Researcher: The target is an adhesin from Photorhabdus heterorhabditis, possibly just one domain of it. The site lies near the end of the chain, mostly on strands and loops, and our minibinder has 72 residues.

Target sequence: MQQQGKDTLSLTTRRLDNQRGTLAGNGNLNLKATTVDNRHGHIVAADKGSLTLAAKDTLDNQSGRLEAGNALQLRASQLNNSQGSIVAAGDSATLTVGKAIQNAHGHLEAKTRGIK

Starting binder: MRKIEITLAGTDILLLAVEEDGEPVLRIYVNGEYVGRLRGDELIWYIQPEPELARTIESLARTFYNAYVASR

Predicted structure:
Amino acid sequence: MQQQGKDTLSLTTRRLDNQRGTLAGNGNLNLKATTVDNRHGHIVAADKGSLTLAAKDTLDNQSGRLEAGNALQLRASQLNNSQGSIVAAGDSATLTVGKAIQNAHGHLEAKTRGIK
Amino acid sequence: MRKIEITLAGTDILLLAVEEDGEPVLRIYVNGEYVGRLRGDELIWYIQPEPELARTIESLARTFYNAYVASR
Repeated sequence: MQQQGKDTLSLTTRRLDNQRGTLAGNGNLNLKATTVDNRHGHIVAADKGSLTLAAKDTLDNQSGRLEAGNALQLRASQLNNSQGSIVAAGDSATLTVGKAIQNAHGHLEAKTRGIK
Repeated sequence: MRKIEITLAGTDILLLAVEEDGEPVLRIYVNGEYVGRLRGDELIWYIQPEPELARTIESLARTFYNAYVASR
């Protein structure tokens, strides 16, 4: 798989199905889809990378993990984070959801690493 | 201090985790207005949002608060 540019991996598709899978970037990760199914999956922008994940309709993170080593930006019409994890280790965490969020037994975390 | 910014159905929600008098506290803002506070198990609404929104905010606030307490 060839990355576009040195620091960002971008993917645009209609349906992103990462069930029980791992989708990882070394650096920034920019994912756009109509629907995202990350149940039991891991989507990770590693090495201080920022994760931008946009679902036009549904972002299903039930029992899944969404992690960014820096900023995390999630957009969806509906977000289901039940039993899932959303973790930003860097500058910011921003969730933009057009209709509804489910978060039963979910984990939501933002960390501010020490300033040098 | 740590924060998470959420926009839900056009409403801006800010969850701000801070220390007050040595205690971890989560301040809840809706559209820039300070509407509630979580400390320990106690959630206090100064201005209670509509029930569905309040329930959603409480769920997100408690998980963020618990993560803050565990990591400080």

Modeller: The binder's first strand pairs with the target strand running from Ala93 to Val97, while its first helix lies against the target's Ile101, Asn103 and Leu108. All structures here, and all verdicts on binding, are computed rather than measured. Each round mutates the parent sequence, meaning the best binder so far, and is compared with it.

Researcher: Arg2, on the binder's first strand, rests against the target's Lys111. What does phenylalanine in place of Arg2 do to affinity?

Modeller: It lowers predicted affinity, so the parent stays. The ring meets the target's Ala110, Lys111 and Thr112, and those contacts don't explain the loss.

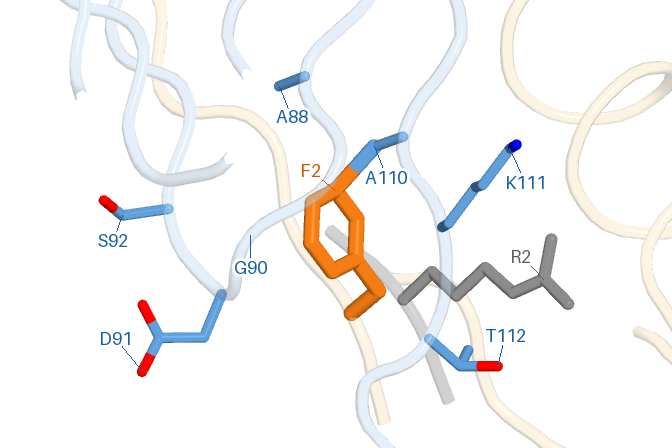
Phenylalanine in place of Arg2 near Ala110, Lys111 and Thr112, with the old side chain gray, the new one orange and target residues blue. Dashes in these pictures mark polar contacts in a single prediction; the text follows the consensus of the predictions, so the two can differ.

Researcher: Ser59, in the binder's helix, hydrogen-bonds to the target's Asn103, including its backbone. Should asparagine in place of Ser59 be avoided?

Modeller: No, it boosts predicted binding and enters the parent sequence. Asn59 both hydrogen-bonds to Asn103 and packs against it, while the binder's Thr63 trades a bond to the target's Gly106 backbone for one to Asn103. The longer amide probably fits its partner more closely.

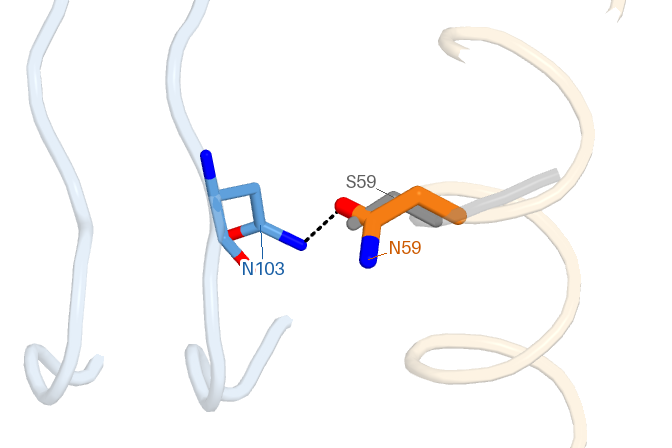
Asparagine in place of Ser59, beside the target's Asn103.

Researcher: The binder's Lys3 makes backbone bonds with the target's Asp91 and Ala93 and touches Ser92; its helical Phe64 lies on the target's Ala110. True or false: with methionine in place of Lys3 and leucine in place of Phe64, it binds less well.

Modeller: True, far less well in the prediction. Both new residues merely graze the target, and the backbone bonds at position 3 disappear. Either mutation could be responsible.

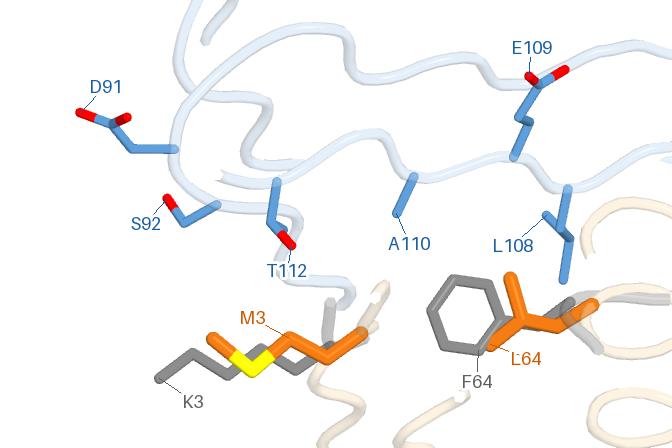
Methionine in place of Lys3 and leucine in place of Phe64, near the target's Asp91, Ser92 and Ala110.

Researcher: Arg2 now contacts the target's Ala110 and Lys111, and Leu8, on the same binder strand, contacts its Val97, Ala100 and Ile101. What about phenylalanine in place of Arg2 with isoleucine in place of Leu8?

Modeller: Predicted affinity falls. Phe2 keeps both contacts, but Ile8 retains only Ile101, and the binder's Leu60 loses the target's Leu108. Isoleucine's shape may fit poorly, though Phe2 was already unfavorable alone.

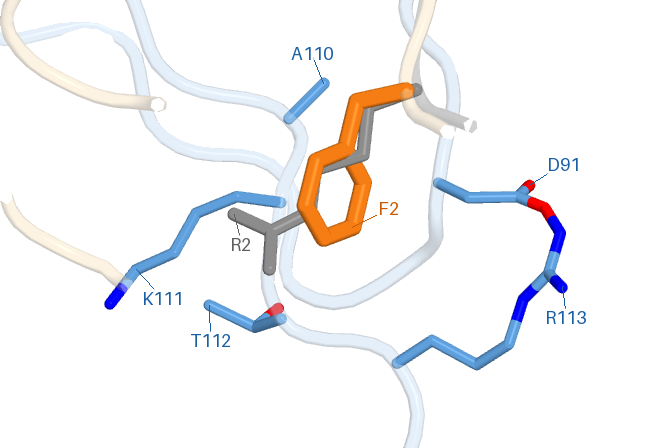
Phenylalanine in place of Arg2, near the target's Ala110 and Lys111.

Researcher: Ala9, in the binder's following loop, bonds backbone to backbone with the target's Val97. Should we avoid arginine in place of Ala9, combined with valine in place of Arg2, still against Ala110 and Lys111?

Modeller: Not necessarily; the pair is predicted to be neutral, and the parent stays. Val2 adds the target's Asp91 and Thr112. Arg9 keeps the Val97 bond, touches the target's Lys99 and bonds to its backbone. More contacts bring no net gain.

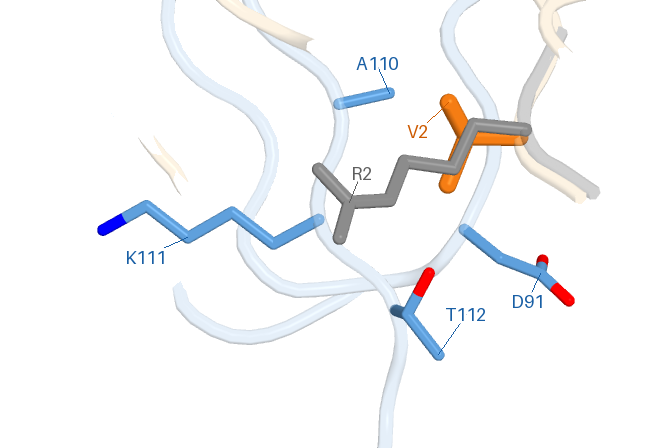
Valine in place of Arg2, near the target's Asp91, Ala110, Lys111 and Thr112.

Researcher: On the binder's first strand, Ile4 brushes the target's Ala93 and Ala110, and Glu5 pairs with the backbone of Ala93 and Leu95. True or false: alanine in place of Ile4 with proline in place of Glu5 weakens binding.

Modeller: True, predicted binding collapses, and no reliable arrangement emerges. Proline lacks the amide hydrogen used in strand pairing, a plausible cause, although alanine also removes hydrophobic bulk.

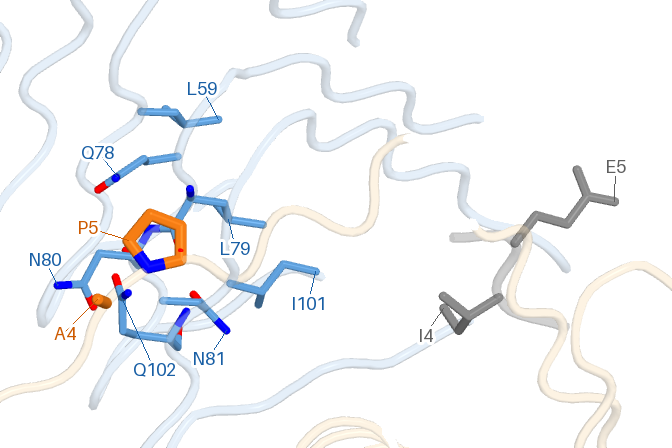
Alanine in place of Ile4 and proline in place of Glu5, overlaid on the earlier pose, with target residues including Gln78, Asn80 and Ile101.

Researcher: In the binder's helix, Leu60 contacts the target's Ile101, Asn103 and Leu108, and Phe64 its Ala110. What do valine in place of Leu60 and tyrosine in place of Phe64 do?

Modeller: They lower predicted affinity sharply. Both make only glancing contact, though the binder's Ile4 now settles against Ala110. Valine may be too short, or tyrosine's hydroxyl unwelcome; this round can't separate them.

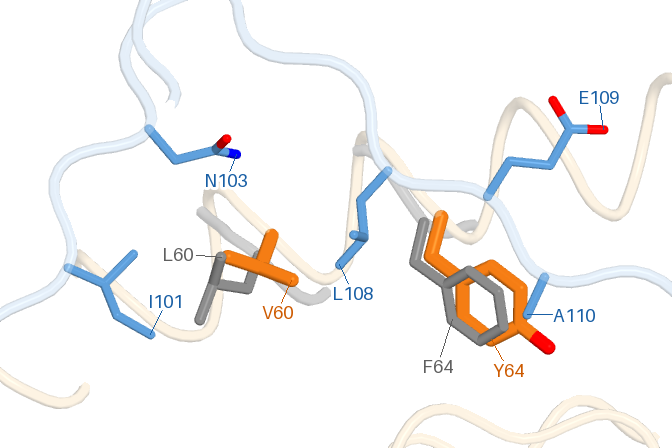
Valine in place of Leu60 and tyrosine in place of Phe64, near the target's Ile101, Leu108 and Ala110.

Researcher: The binder's Ile4 lightly touches the target's Ala93 and Ala110, and its Ile6 sits on Leu95. Should arginine in place of Ile4 with valine in place of Ile6 be avoided?

Modeller: Yes, modelled binding drops steeply, and the binder can't be placed with confidence. A charge among nonpolar residues, a shorter side chain over Leu95, or both could be to blame.

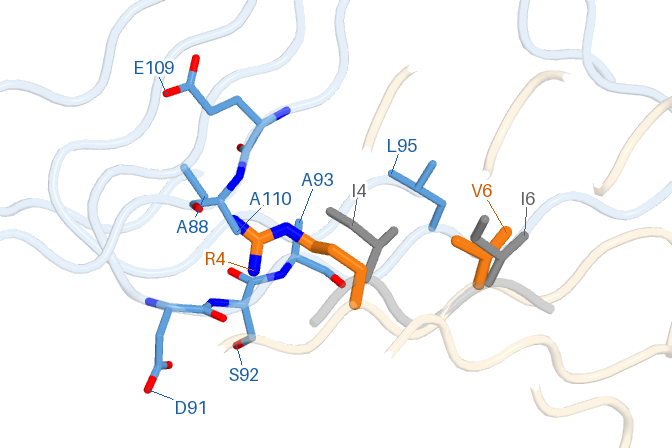
Arginine in place of Ile4 and valine in place of Ile6, overlaid on the earlier pose near the target's Ala93, Leu95 and Ala110.

Researcher: The binder's Asn59 bonds to the target's Asn103, and Phe64 rests on Ala110. True or false: arginine in place of Asn59 with leucine in place of Phe64 costs affinity.

Modeller: True, a great deal by prediction, with no dependable docking. Every replacement of Phe64 has accompanied a large loss, suggesting that it matters, but it has never changed alone.

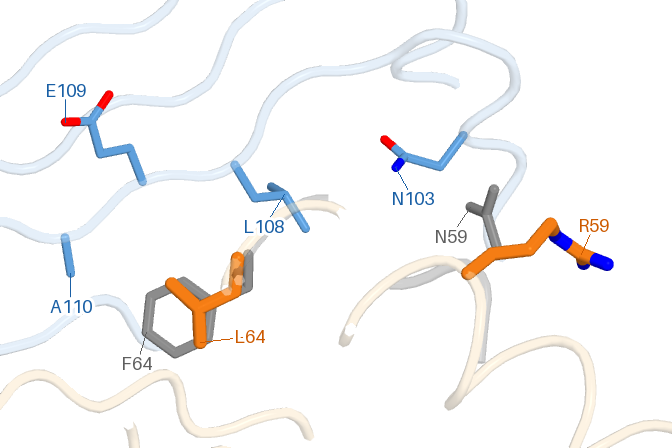
Arginine in place of Asn59 and leucine in place of Phe64, near the target's Asn103 and Ala110.

Researcher: What does aspartate in place of Leu8 do, where leucine covers the target's Val97, Ala100 and Ile101?

Modeller: It greatly lowers predicted affinity. Asp8 touches only Ile101, and the binder's Thr63 loses its bond to the target's Asn103. A short, charged group probably can't cover this hydrophobic patch and is costly to strip of water.

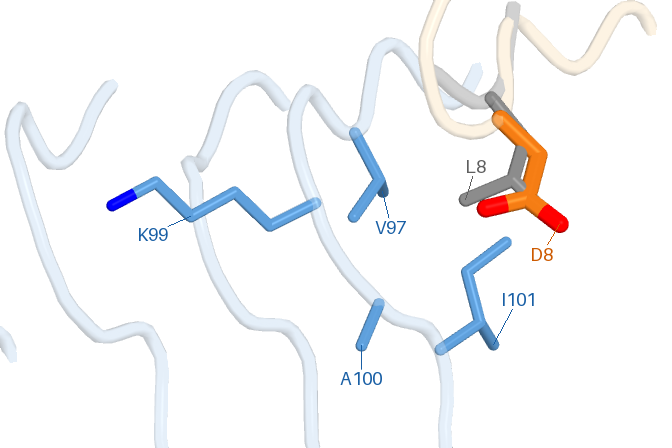
Aspartate in place of Leu8, near the target's Val97, Ala100 and Ile101.

Researcher: Ile44, on the binder's fifth strand, has no steady target contact, while Thr63, in its helix, hydrogen-bonds to the target's Asn103. Should valine in place of Ile44 with alanine in place of Thr63 be avoided?

Modeller: No, predicted binding improves, and both join the parent sequence. Val44 still makes no lasting contact, and Ala63 just skims the target's Asn103, Gly106 and Leu108. The contacts don't explain the gain. Alanine may steady the helix, but neither mutation can be credited alone.

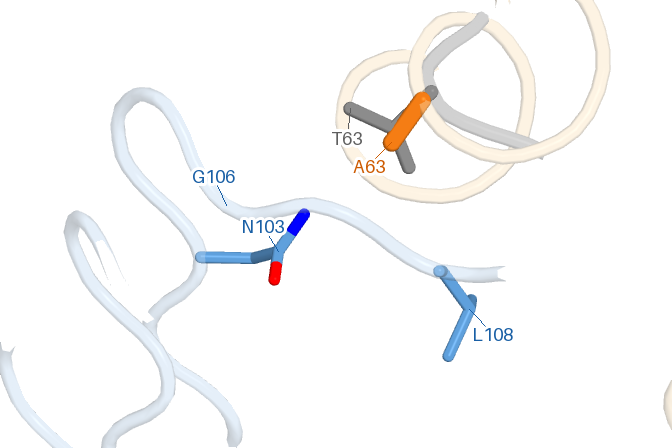
Alanine in place of Thr63, near the target's Asn103, Gly106 and Leu108.

Researcher: The binder's Glu5 pairs with the backbone of the target's Ala93 and Leu95, and Ile6 lies on Leu95. True or false: valine in place of Glu5 with leucine in place of Ile6 weakens binding.

Modeller: True, it is predicted to bind less well. The old contacts persist, Val5 adds the target's Thr94 and Leu6 adds Ile101, but the binder's Ile4 loses the target's Leu108. That loss may outweigh the additions.

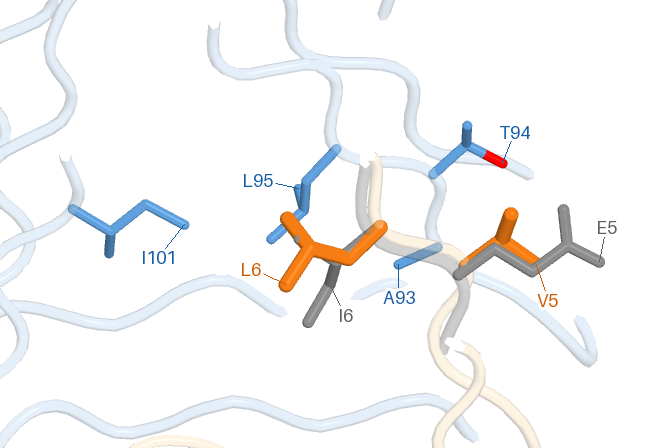
Valine in place of Glu5 and leucine in place of Ile6, near the target's Thr94, Leu95 and Ile101.

Researcher: Ile4 now nestles against the target's Ala93 and Leu108, and Leu8 against Val97, Ala100 and Ile101. What do glutamine in place of Ile4 and isoleucine in place of Leu8 do?

Modeller: They cut predicted affinity severely, leaving the binder's position uncertain. Ile8 appeared earlier with a milder loss, so suspicion falls on polar glutamine, though the parent and accompanying mutation differ.

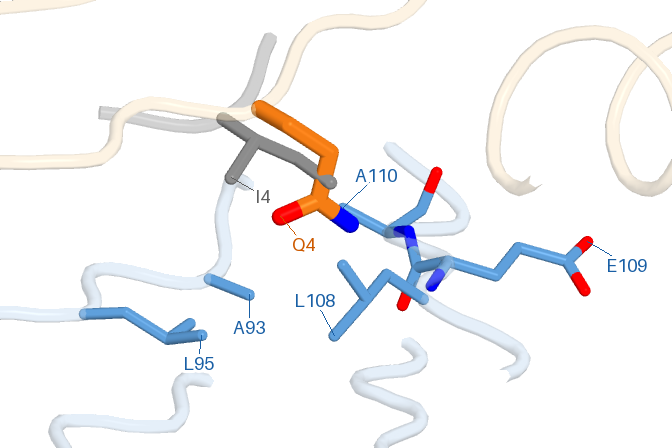
Glutamine in place of Ile4, near the target's Ala93, Leu95 and Leu108.

Researcher: The binder's Thr7 pairs with the backbone of the target's Leu95 and Val97 and touches Thr96; its helical Thr56 grazes Ile101. Should we avoid phenylalanine in place of Thr7 with isoleucine in place of Thr56?

Modeller: Not necessarily; modelled affinity holds steady, so the parent stays. Phe7 keeps those contacts and adds the target's Thr94, while Ile56 leans more fully on Ile101. The preserved backbone pairing probably matters more than the side chain at position 7.

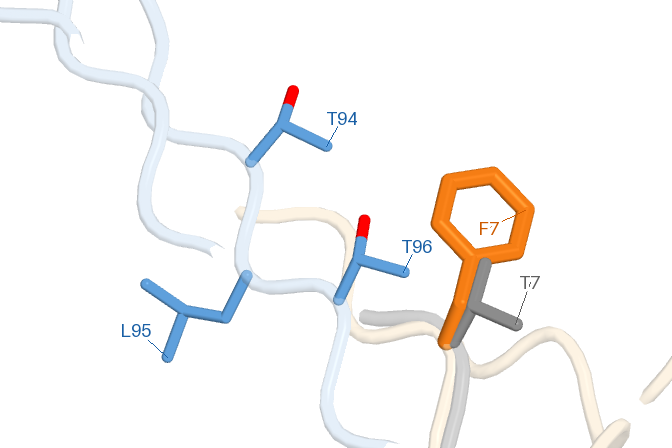
Phenylalanine in place of Thr7, beside the target's Thr94, Leu95 and Thr96.

Researcher: True or false: tryptophan in place of Leu8, over the target's Val97, Ala100 and Ile101, reduces binding.

Modeller: True, and the predicted drop is large. Trp8 keeps Val97 and Ile101 and bonds to the target's Lys99 backbone, but loses Ala100. Taken with aspartate and isoleucine, this suggests the patch needs leucine's shape as well as its hydrophobicity.

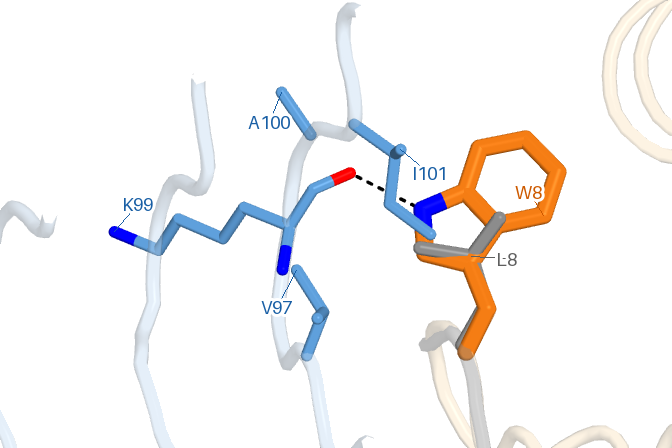
Tryptophan in place of Leu8, near the target's Val97, Lys99, Ala100 and Ile101.

Researcher: Glu50, in a binder loop, has no consistent target contact, while Asn59 bonds to and presses against the target's Asn103. What do serine in place of Glu50 and alanine in place of Asn59 do?

Modeller: They lower predicted affinity. Ser50 remains out of steady contact and Ala59 hardly reaches Asn103, although the binder's Phe64 gains the target's Leu108. Losing the amide is the likelier cause, given its earlier benefit.

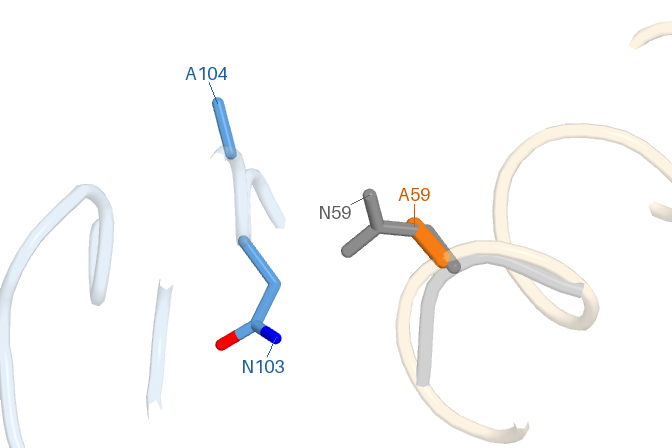
Alanine in place of Asn59, near the target's Asn103 and Ala104.

Researcher: The binder's Arg2 rests on the target's Ala110 and Lys111, and Ile6 on Leu95. Should tryptophan in place of Arg2 with phenylalanine in place of Ile6 be avoided?

Modeller: Not necessarily; the prediction is neutral, and the parent stays. Trp2 adds the target's Glu109 and Phe6 adds Ile101. Elsewhere, the binder's Lys3 gains a backbone bond with Ala110, Ile4 shifts from Leu108 to Leu95, and Phe64 picks up Leu108, but Asn59 loses its hydrogen bond and Ala67 loses Glu109. The gains and losses may cancel.

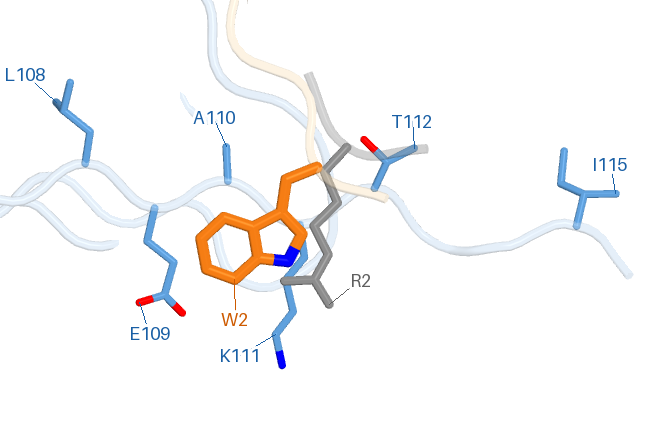
Tryptophan in place of Arg2, near the target's Glu109, Ala110 and Lys111.

Researcher: Which design comes out best?

Modeller: The one with asparagine in place of Ser59, valine in place of Ile44 and alanine in place of Thr63. It is predicted to bind far better than the starting binder, with a confidently modelled interface.

Final binder: MRKIEITLAGTDILLLAVEEDGEPVLRIYVNGEYVGRLRGDELVWYIQPEPELARTIENLARAFYNAYVASR

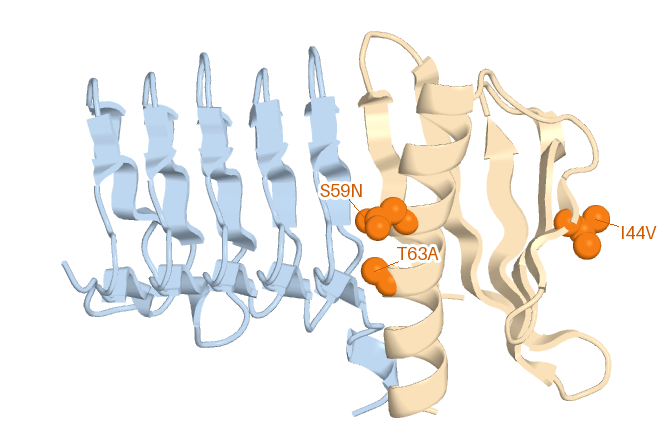
The final complex, with the target pale blue, the binder pale orange and side chains that differ from the start as orange spheres.

Researcher: So what does this target want from a binder?

Modeller: The predictions favor a strand whose positions 5, 7 and 9 pair with the backbone of the target's Ala93, Leu95 and Val97. Between them, they favor hydrophobic side chains: isoleucine at 4 against Ala93 and Leu108, isoleucine at 6 on Leu95, and especially leucine at 8 over Val97, Ala100 and Ile101.

On the binder's helix, they favor asparagine at 59 facing the target's Asn103, with Leu60 and Phe64 retained against its Ile101, Leu108 and Ala110. Position 63 needs no hydrogen bond, and alanine there does well alongside Val44. Binder positions 2, 6, 7, 9 and 56 accept some paired mutations without a net gain.

The predictions argue against aspartate or tryptophan at 8 and phenylalanine at 2. From combined mutations, they also caution against proline at 5, small or polar residues at 4, and replacing Leu60 or Phe64. Throughout, they favor a well-fitting side chain over one that simply touches more of the target.